# Designing a minibinder against GreA

The target is the bacterial transcription elongation factor GreA.

Target sequence: MKEYNLTKEGYEELIKEREDLINNKRKEIAERLKEAKNSGGDLNENSEYEYAKNEQAFIEGRIEQISEILSNYIIIEKKVSKGLVELGTTVVVRDVDKKKDKEFKLVSFIESDPEKNKISDESPMGMALLNKKVGDEVLVKTPKETKRLKIIKIK

Starting binder sequence: SKEEEKAKELKEDLSDAIDEAKKEGKSKREAQKIAIKKFKKILKKHGIDKEMLKKNPTIRQIVYQYGFEIYKIGQSQ

In silico complex, binder last:
Amino acid sequence: MKEYNLTKEGYEELIKEREDLINNKRKEIAERLKEAKNSGGDLNENSEYEYAKNEQAFIEGRIEQISEILSNYIIIEKKVSKGLVELGTTVVVRDVDKKKDKEFKLVSFIESDPEKNKISDESPMGMALLNKKVGDEVLVKTPKETKRLKIIKIK
Amino acid sequence: SKEEEKAKELKEDLSDAIDEAKKEGKSKREAQKIAIKKFKKILKKHGIDKEMLKKNPTIRQIVYQYGFEIYKIGQSQ
């Protein structure tokens, strides 16, 4: 059985997300499918129905994903006293060449969320930053380019 | 291991597809439709079917994670 490492905050977010998906999103998508079925002639050719079916599958998949995570997990406590980038820490990095700063929270893959600047410790960026300290420079190879990043602050 | 390499490759393909779809789409809905098409192509490329999802929790977690990222394309600001 796979065991999942979560921050306390990540656990609380997953609980709330699962409740929202079950209580709100699942019901909303079921109603959209009912509406699309009633208004369309041929369901196989109804692009609105197909679109809603795809969203339903994603919602149900996420519910199953979260339920699996919550069936076997460990809470990892955040520790910032050592001055190193660890799972659960927030880090400010500077793209040395572009002179632009960006803030990321380093999380496990299952908690990753690019829109909230939560990067996976398994990503190229996350692996390069792990166990580094303020002032360290790292090279991160992405499909598009190699970036030079300097750690400015660890929170 | 070979399974870890396959998972990494799958994550890279899916991440790239979402990024590409966001750039190509002129609207949230168009970007999501593009992402869905790319998503299905990638699953087929990697040989991922219902049986693979049932038996492989690593692959299942990846597929559901990125599938939900695609869902969020249509919901995000």

All structures and binding effects here are model predictions, so experiments might show something different.

## Trial 1: I62E

Binder I62, in helix 4, rests against target F109. With glutamate there, the design scores about level with the start, and the swap is not kept. E62 still touches F109 but sits near the like charge of target E122, which loses its salt bridge to binder K11. The position appears tolerant.

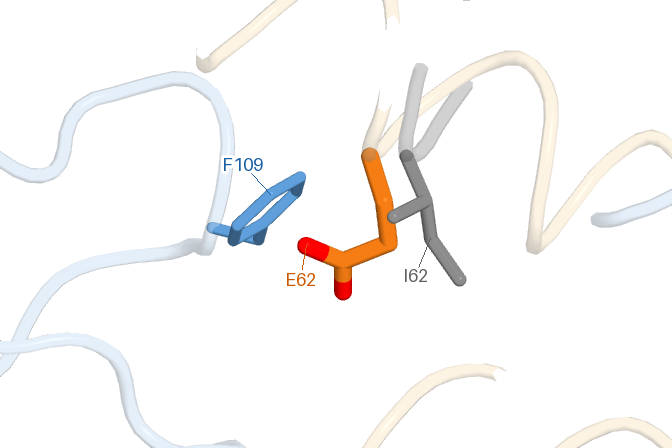
I62E beside target F109, with the old side chain gray, the new one orange and the target blue. Only one of the repeated predictions is pictured each time, with dashes for its possible hydrogen bonds; a bond that most other predictions lack is treated as absent in the text.

## Trial 2: R60F

Binder R60, in helix 4, forms a salt bridge with target E68. The swap to phenylalanine is far inferior by the score. The ring lies against target E64, Q65 and E68, but the bridge is gone, as is binder Q61's hydrogen bond to E68. A nonpolar ring is probably a poor partner for this acidic patch.

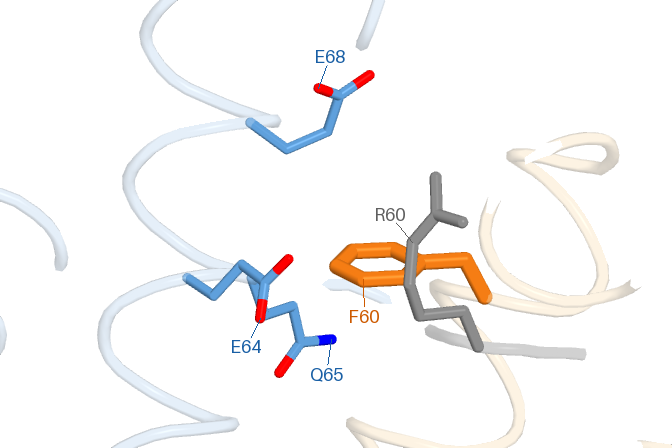
R60F with target E64, Q65 and E68.

## Trial 3: K33L

In helix 2, binder K33 touches target Y51. Swapping it for leucine leaves the score essentially unchanged, so lysine stays. L33 makes the same contact, suggesting that the ring needs only a hydrocarbon surface here, which either residue supplies.

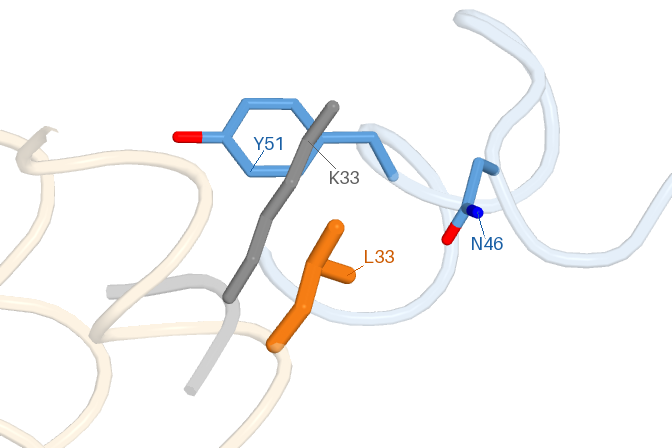
K33L with target N46 and Y51.

## Trial 4: Q32A

Binder Q32, also in helix 2, lies against target Y51 and hydrogen-bonds to Y51 and E55. Alanine proves superior by the score, and this becomes the best design so far. Both hydrogen bonds disappear, yet A32 still touches Y51, and binder I36 now reaches it too. The smaller side chain may let the helix settle more closely around the ring.

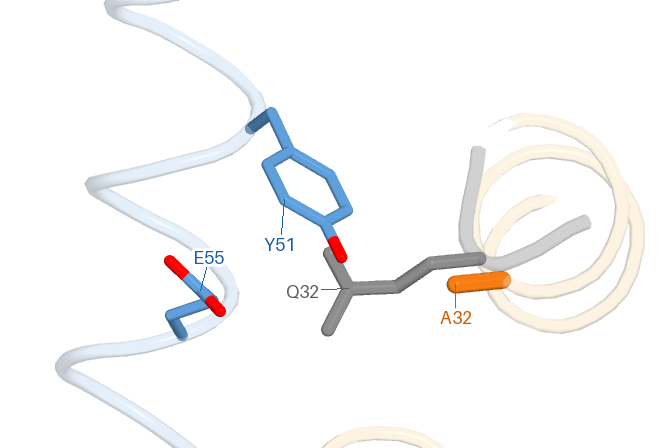
Q32A with target Y51 and E55.

## Trial 5: F39Y

Binder F39, in helix 2, meets target F58, and tyrosine adds a hydroxyl to its ring. The result roughly ties with the best design so far and is not carried forward. Y39 keeps the aromatic contact, and its hydroxyl apparently adds nothing useful.

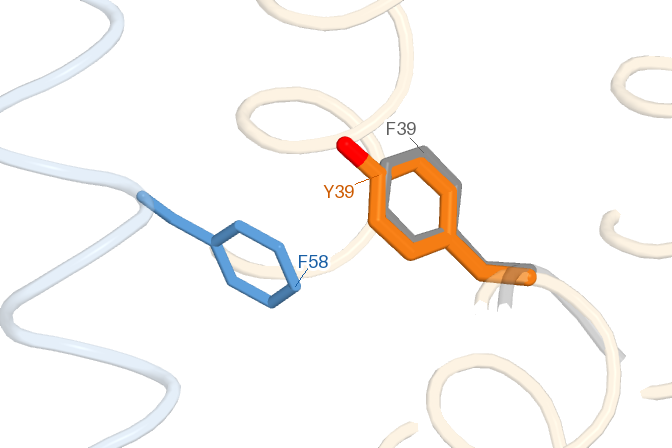
F39Y with target F58.

## Trial 6: F68P

Binder F68, in helix 4, sits against target L21 and R62. By the score, proline is far inferior. The binder can no longer be placed reliably on the target. Proline both removes the ring and tends to disrupt a helix, and either effect could be responsible.

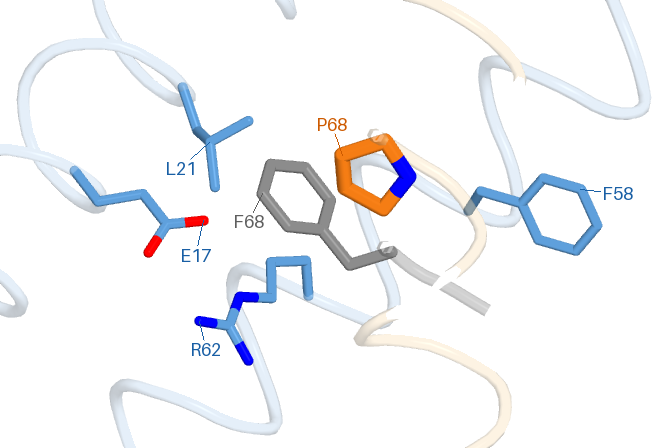
F68P with target E17, L21, F58 and R62.

## Trial 7: K2E and Q65V

Binder K2, in helix 1, has no consistent target contact. Binder Q65, in helix 4, hydrogen-bonds to target R62, Q65 and S112 and touches F109. Together the swaps are inferior by the score. E2 likewise finds no steady partner, while V65 contacts target F109 and I110 without the hydrogen bonds. Their loss is the likelier cause, although neither swap is tested alone.

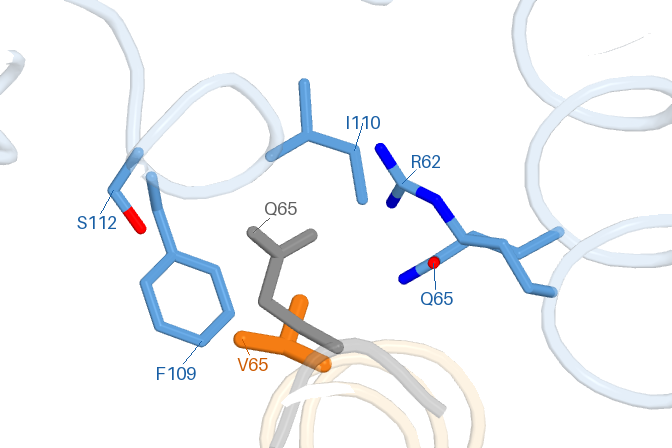
Binder Q65V with target R62, Q65, F109, I110 and S112.

## Trial 8: Y64R and Q65V

Binder Y64, in helix 4, lies along target G61, E64 and Q65 and hydrogen-bonds to E64. Its neighbor Q65 holds the polar network just described. This pair also scores as inferior to the best design so far. R64 forms salt bridges with target E64 and E68 and bonds to the G61 backbone, while V65 touches only target F109. The new charge pairs may not repay the loss of the ring and the glutamine's bonds.

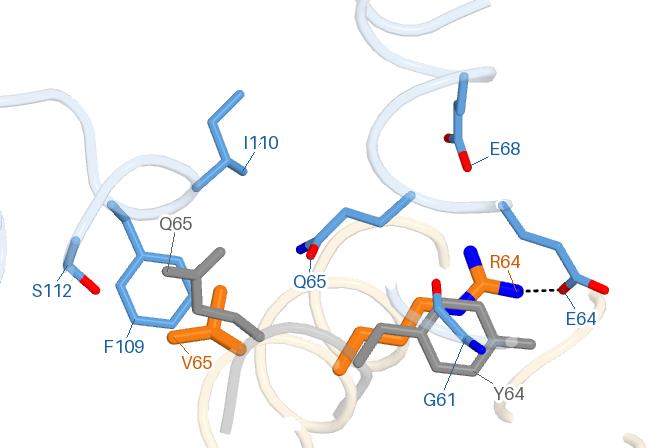
Binder Y64R and Q65V with target G61, E64, Q65, E68 and F109.

## Trial 9: R29Y and Q61V

Binder R29, in helix 2, pairs with target E48 and touches Y51. Binder Q61, in helix 4, contacts target Y4, Q65 and I69 and hydrogen-bonds to Q65 and E68. The double swap is inferior by the score. Y29 keeps the Y51 contact without the salt bridge, and V61 touches target F109 and retains only a backbone bond to target Q65. Lost polar contacts at either site could explain the drop.

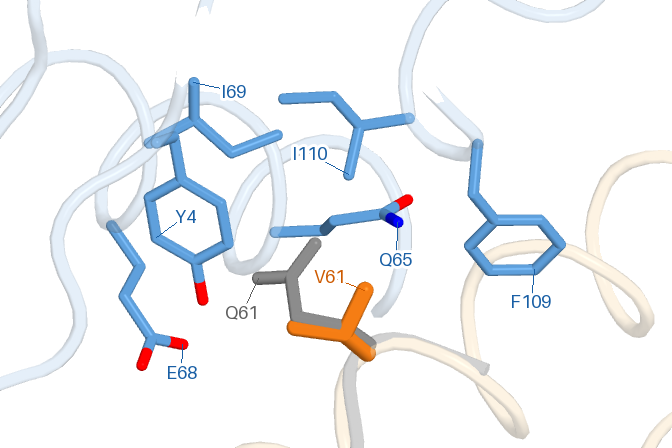
Q61V with target Y4, Q65, E68, I69 and F109.

## Trial 10: Q61N and Q65V

Both binder glutamines hydrogen-bond to target Q65, with Q61 also reaching target E68 and binder Q65 reaching target R62 and S112. Shortening both gives a design inferior by the score. N61 bonds to target Y4 and Q65 but misses E68, and V65 leans on target F109 and I110. Three inferior designs now share V65, which casts suspicion on it without isolating it.

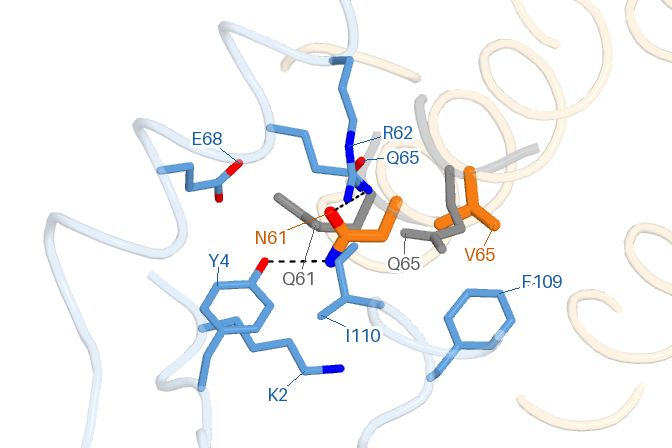
Binder Q61N and Q65V with target Y4, R62, Q65, E68, F109 and I110.

## Trial 11: K11P and K23M

In helix 1, binder K11 touches target F109 and pairs with E122, while binder K23 sits near the like charge of target K144. The score hardly moves with these swaps, and both lysines stay. Neither new residue makes a lasting target contact. These positions probably contribute little, although a lost attraction and a relieved repulsion could also cancel.

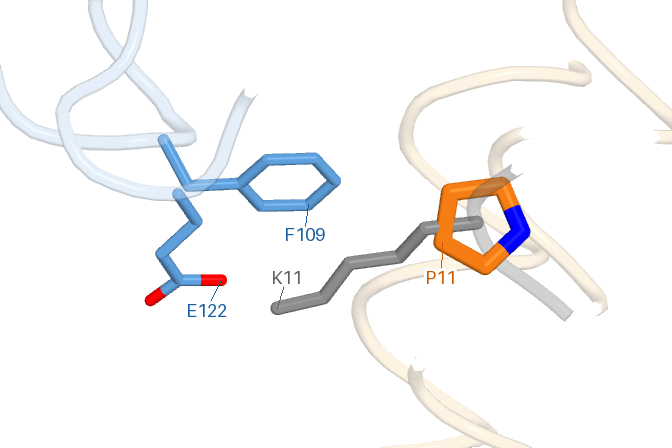
K11P with target F109 and E122.

## Trial 12: E69V and Q75E

Binder E69, in helix 4, touches target P114 and lies near the acidic D113. Binder Q75, in the following loop, hydrogen-bonds to target E55. The variant is comparable by the score and is not adopted. V69 keeps the P114 contact without the repulsion, and E75 forms a salt bridge with target K25. These contacts look favorable and do not explain the flat result.

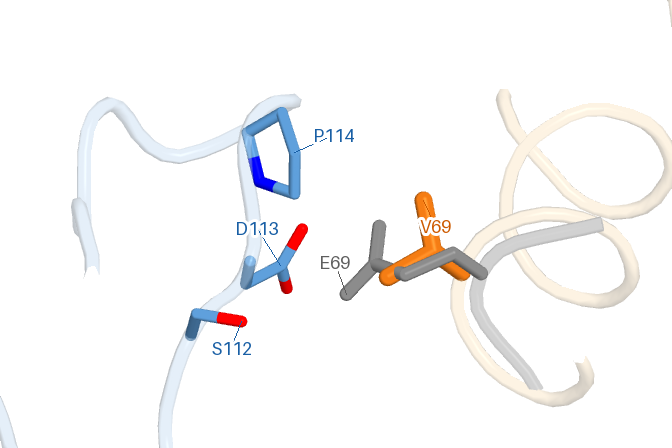
E69V with target S112, D113 and P114.

## Trial 13: Y64S and F68E

Two binder rings are replaced: Y64, which lies along target G61, E64 and Q65, and F68, which meets target L21 and R62. The outcome is far inferior by the score, and no dependable binding arrangement emerges. Losing so much packing surface is a plausible cause. The result echoes F68P, though Y64S may share the blame.

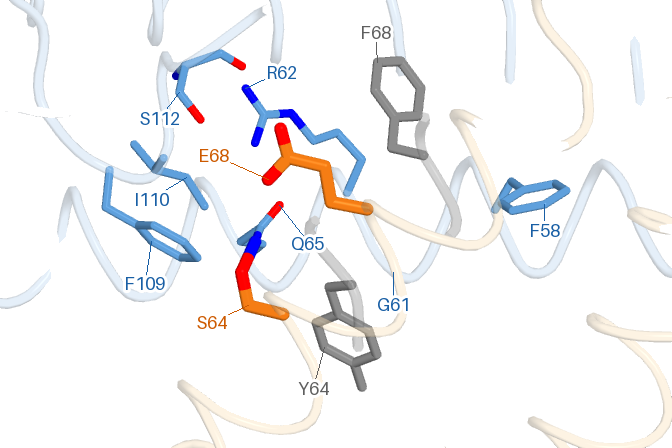
Y64S and F68E with target F58, G61, R62, Q65 and F109.

## Trial 14: Q61D and E69R

Binder Q61 contacts target Y4, Q65, E68 and I69, while binder E69 sits by target D113 and P114. This combination is superior by the score, so both swaps join Q32A in the best design so far.

D61 forms a salt bridge with target K2, hydrogen-bonds to Y4 and touches I110, although it lies near the negative E68. R69 bonds to the side chain and backbone of target S112 and keeps the P114 contact. Each new charge plausibly suits its surroundings, but this trial cannot divide the credit.

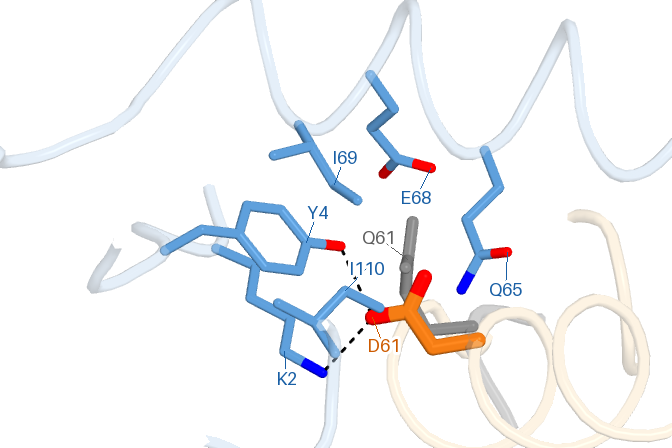
Q61D with target K2, Y4, Q65, E68, I69 and I110.

## Trial 15: Y64R and Q65I

Binder Y64 still lies along target G61, E64 and Q65. Binder Q65 now touches target F109 and I110 and hydrogen-bonds to target Q65, S112 and the F109 backbone. The two swaps yield a design superior by the score, and both are carried forward.

R64 pairs with target E68 and bonds to the G61 backbone, I65 rests on target F109 and I110, and binder D61 gains a hydrogen bond to target Q65. Why does this differ from trial 8? Isoleucine is larger than valine and may cover the hydrophobic patch well enough to offset the lost bonds. However, binder D61 and R69 are also present now, so context may matter too.

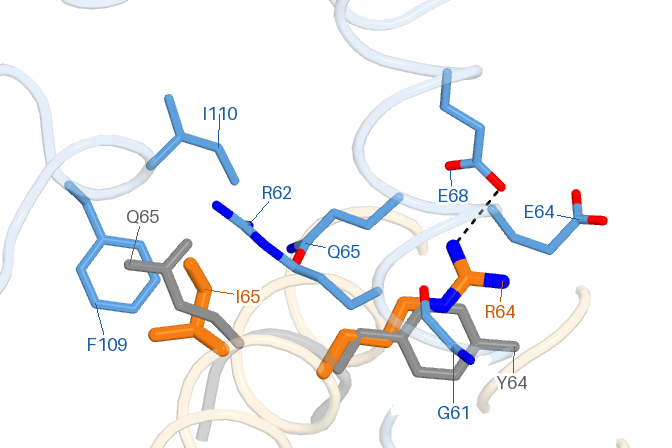
Binder Y64R and Q65I with target G61, E64, Q65, E68, F109 and I110.

## Trial 16: F68H and R69S

Binder F68 contacts target L21 and R62, and binder R69 engages target S112 and P114. Against the best design so far, the pair is far inferior by the score. H68 hydrogen-bonds to target E17 and still meets R62 but loses L21, while S69 has no stable partner. The lost hydrophobic contact and the lost bonds to S112 may both contribute.

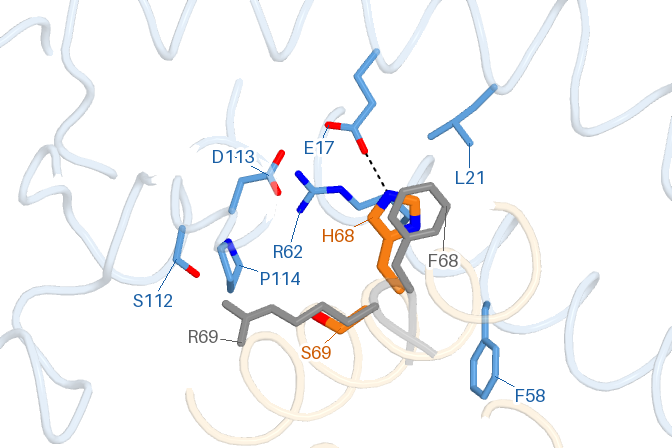
F68H and R69S with target E17, L21, R62, S112 and P114.

## Trial 17: D61Q

Binder D61 pairs with target K2, hydrogen-bonds to Y4 and Q65, and touches I110. Restoring glutamine alone is inferior by the score. Q61 keeps most of these contacts and even bonds to target E68, but lacks the K2 salt bridge. This isolates a benefit of aspartate, probably that charge pair.

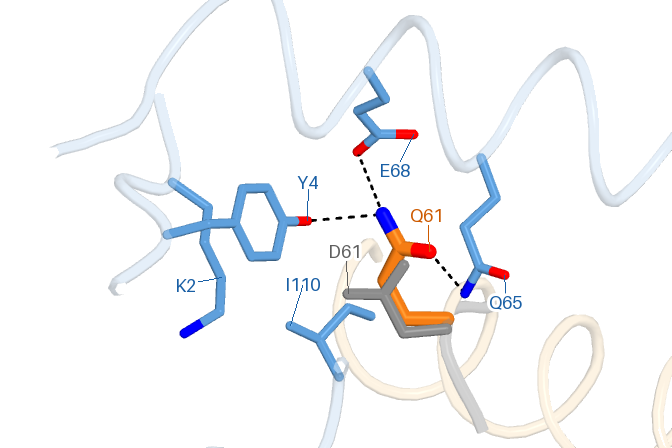
D61Q with target K2, Y4, Q65, E68 and I110.

## Trial 18: D61P and R64A

Binder D61 and R64 form salt bridges with target K2 and E68, respectively, amid other polar and packing contacts. The score marks their replacement as inferior. P61 retains just a backbone hydrogen bond to target Q65, and A64 touches only that residue. Losing both bridges is a likely cost, and proline may also strain the helix.

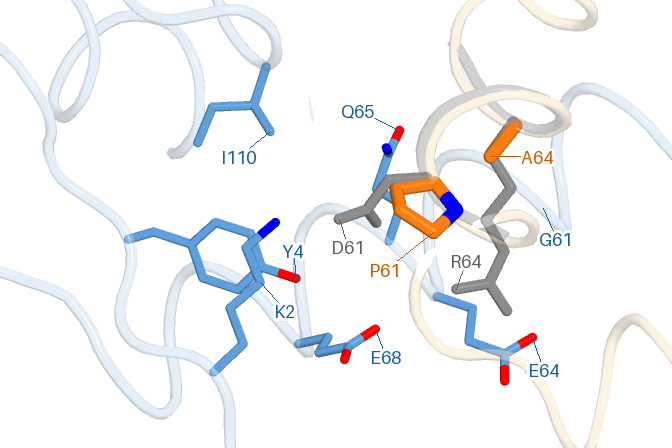
D61P and R64A with target K2, Y4, G61, Q65 and E68.

## Trial 19: D61Q and R69L

Binder D61, the partner of target K2, changes together with binder R69, which bonds to target S112 and touches P114. This design is far inferior by the score. Q61 again lacks the salt bridge, and L69 only grazes S112. The drop exceeds that of D61Q alone, pointing to a contribution from R69, probably through hydrogen bonds that a leucine side chain cannot make.

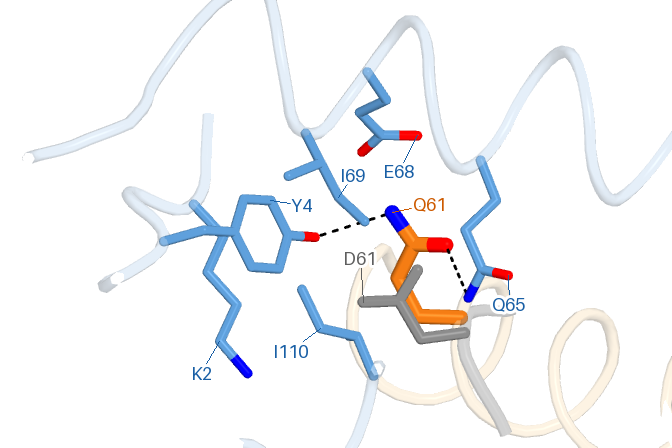
D61Q with target K2, Y4, Q65, E68, I69 and I110.

## What GreA wants from a binder

The best design overall comes from trial 15 and carries Q32A, Q61D, Y64R, Q65I and E69R. It is far superior to the start by the score, and its interface is predicted with confidence.

Final binder sequence: SKEEEKAKELKEDLSDAIDEAKKEGKSKREAAKIAIKKFKKILKKHGIDKEMLKKNPTIRDIVRIYGFRIYKIGQSQ

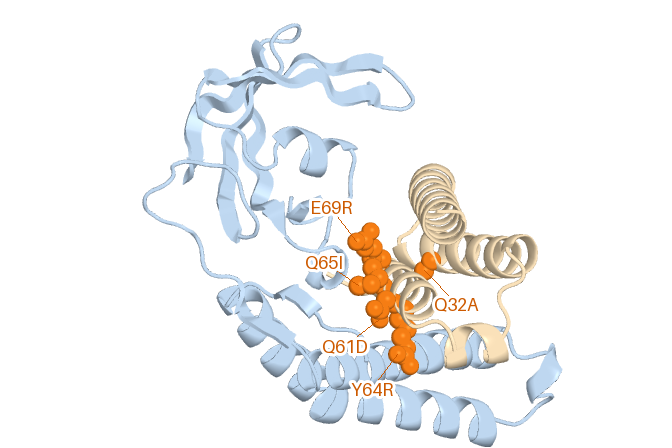
The final complex, with the target pale blue, the binder pale orange and the side chains that differ from the start as orange spheres.

The predictions favor an interface carried mainly by binder helix 4, with charges matched to the local surface. They favor arginine at 60 facing target E68, aspartate at 61 beside target K2 and Y4, and arginine at 69 reaching target S112. Phenylalanine at 68, against target L21 and R62, appears central, since every design that replaces it is far inferior, although each also introduces a proline or a second swap. Arginine at 64, toward target E68, and isoleucine at 65, on target F109 and I110, are favored as a pair alongside binder D61 and R69.

Binder helix 2 covers target Y51 and F58. Here the predictions prefer a small alanine at 32 over glutamine, and tolerate leucine at 33 or tyrosine at 39. The swaps tried at binder 11, 23, 62 and 75 make little net difference.

For predicted binding, avoid trading R60 for a nonpolar ring, removing the charge at 61, or shortening R69. Be wary of proline or polar residues at 68 and of valine at 65. Extra hydrogen bonds or salt bridges alone do not guarantee a superior design, so judge each swap by what it removes as well as what it adds.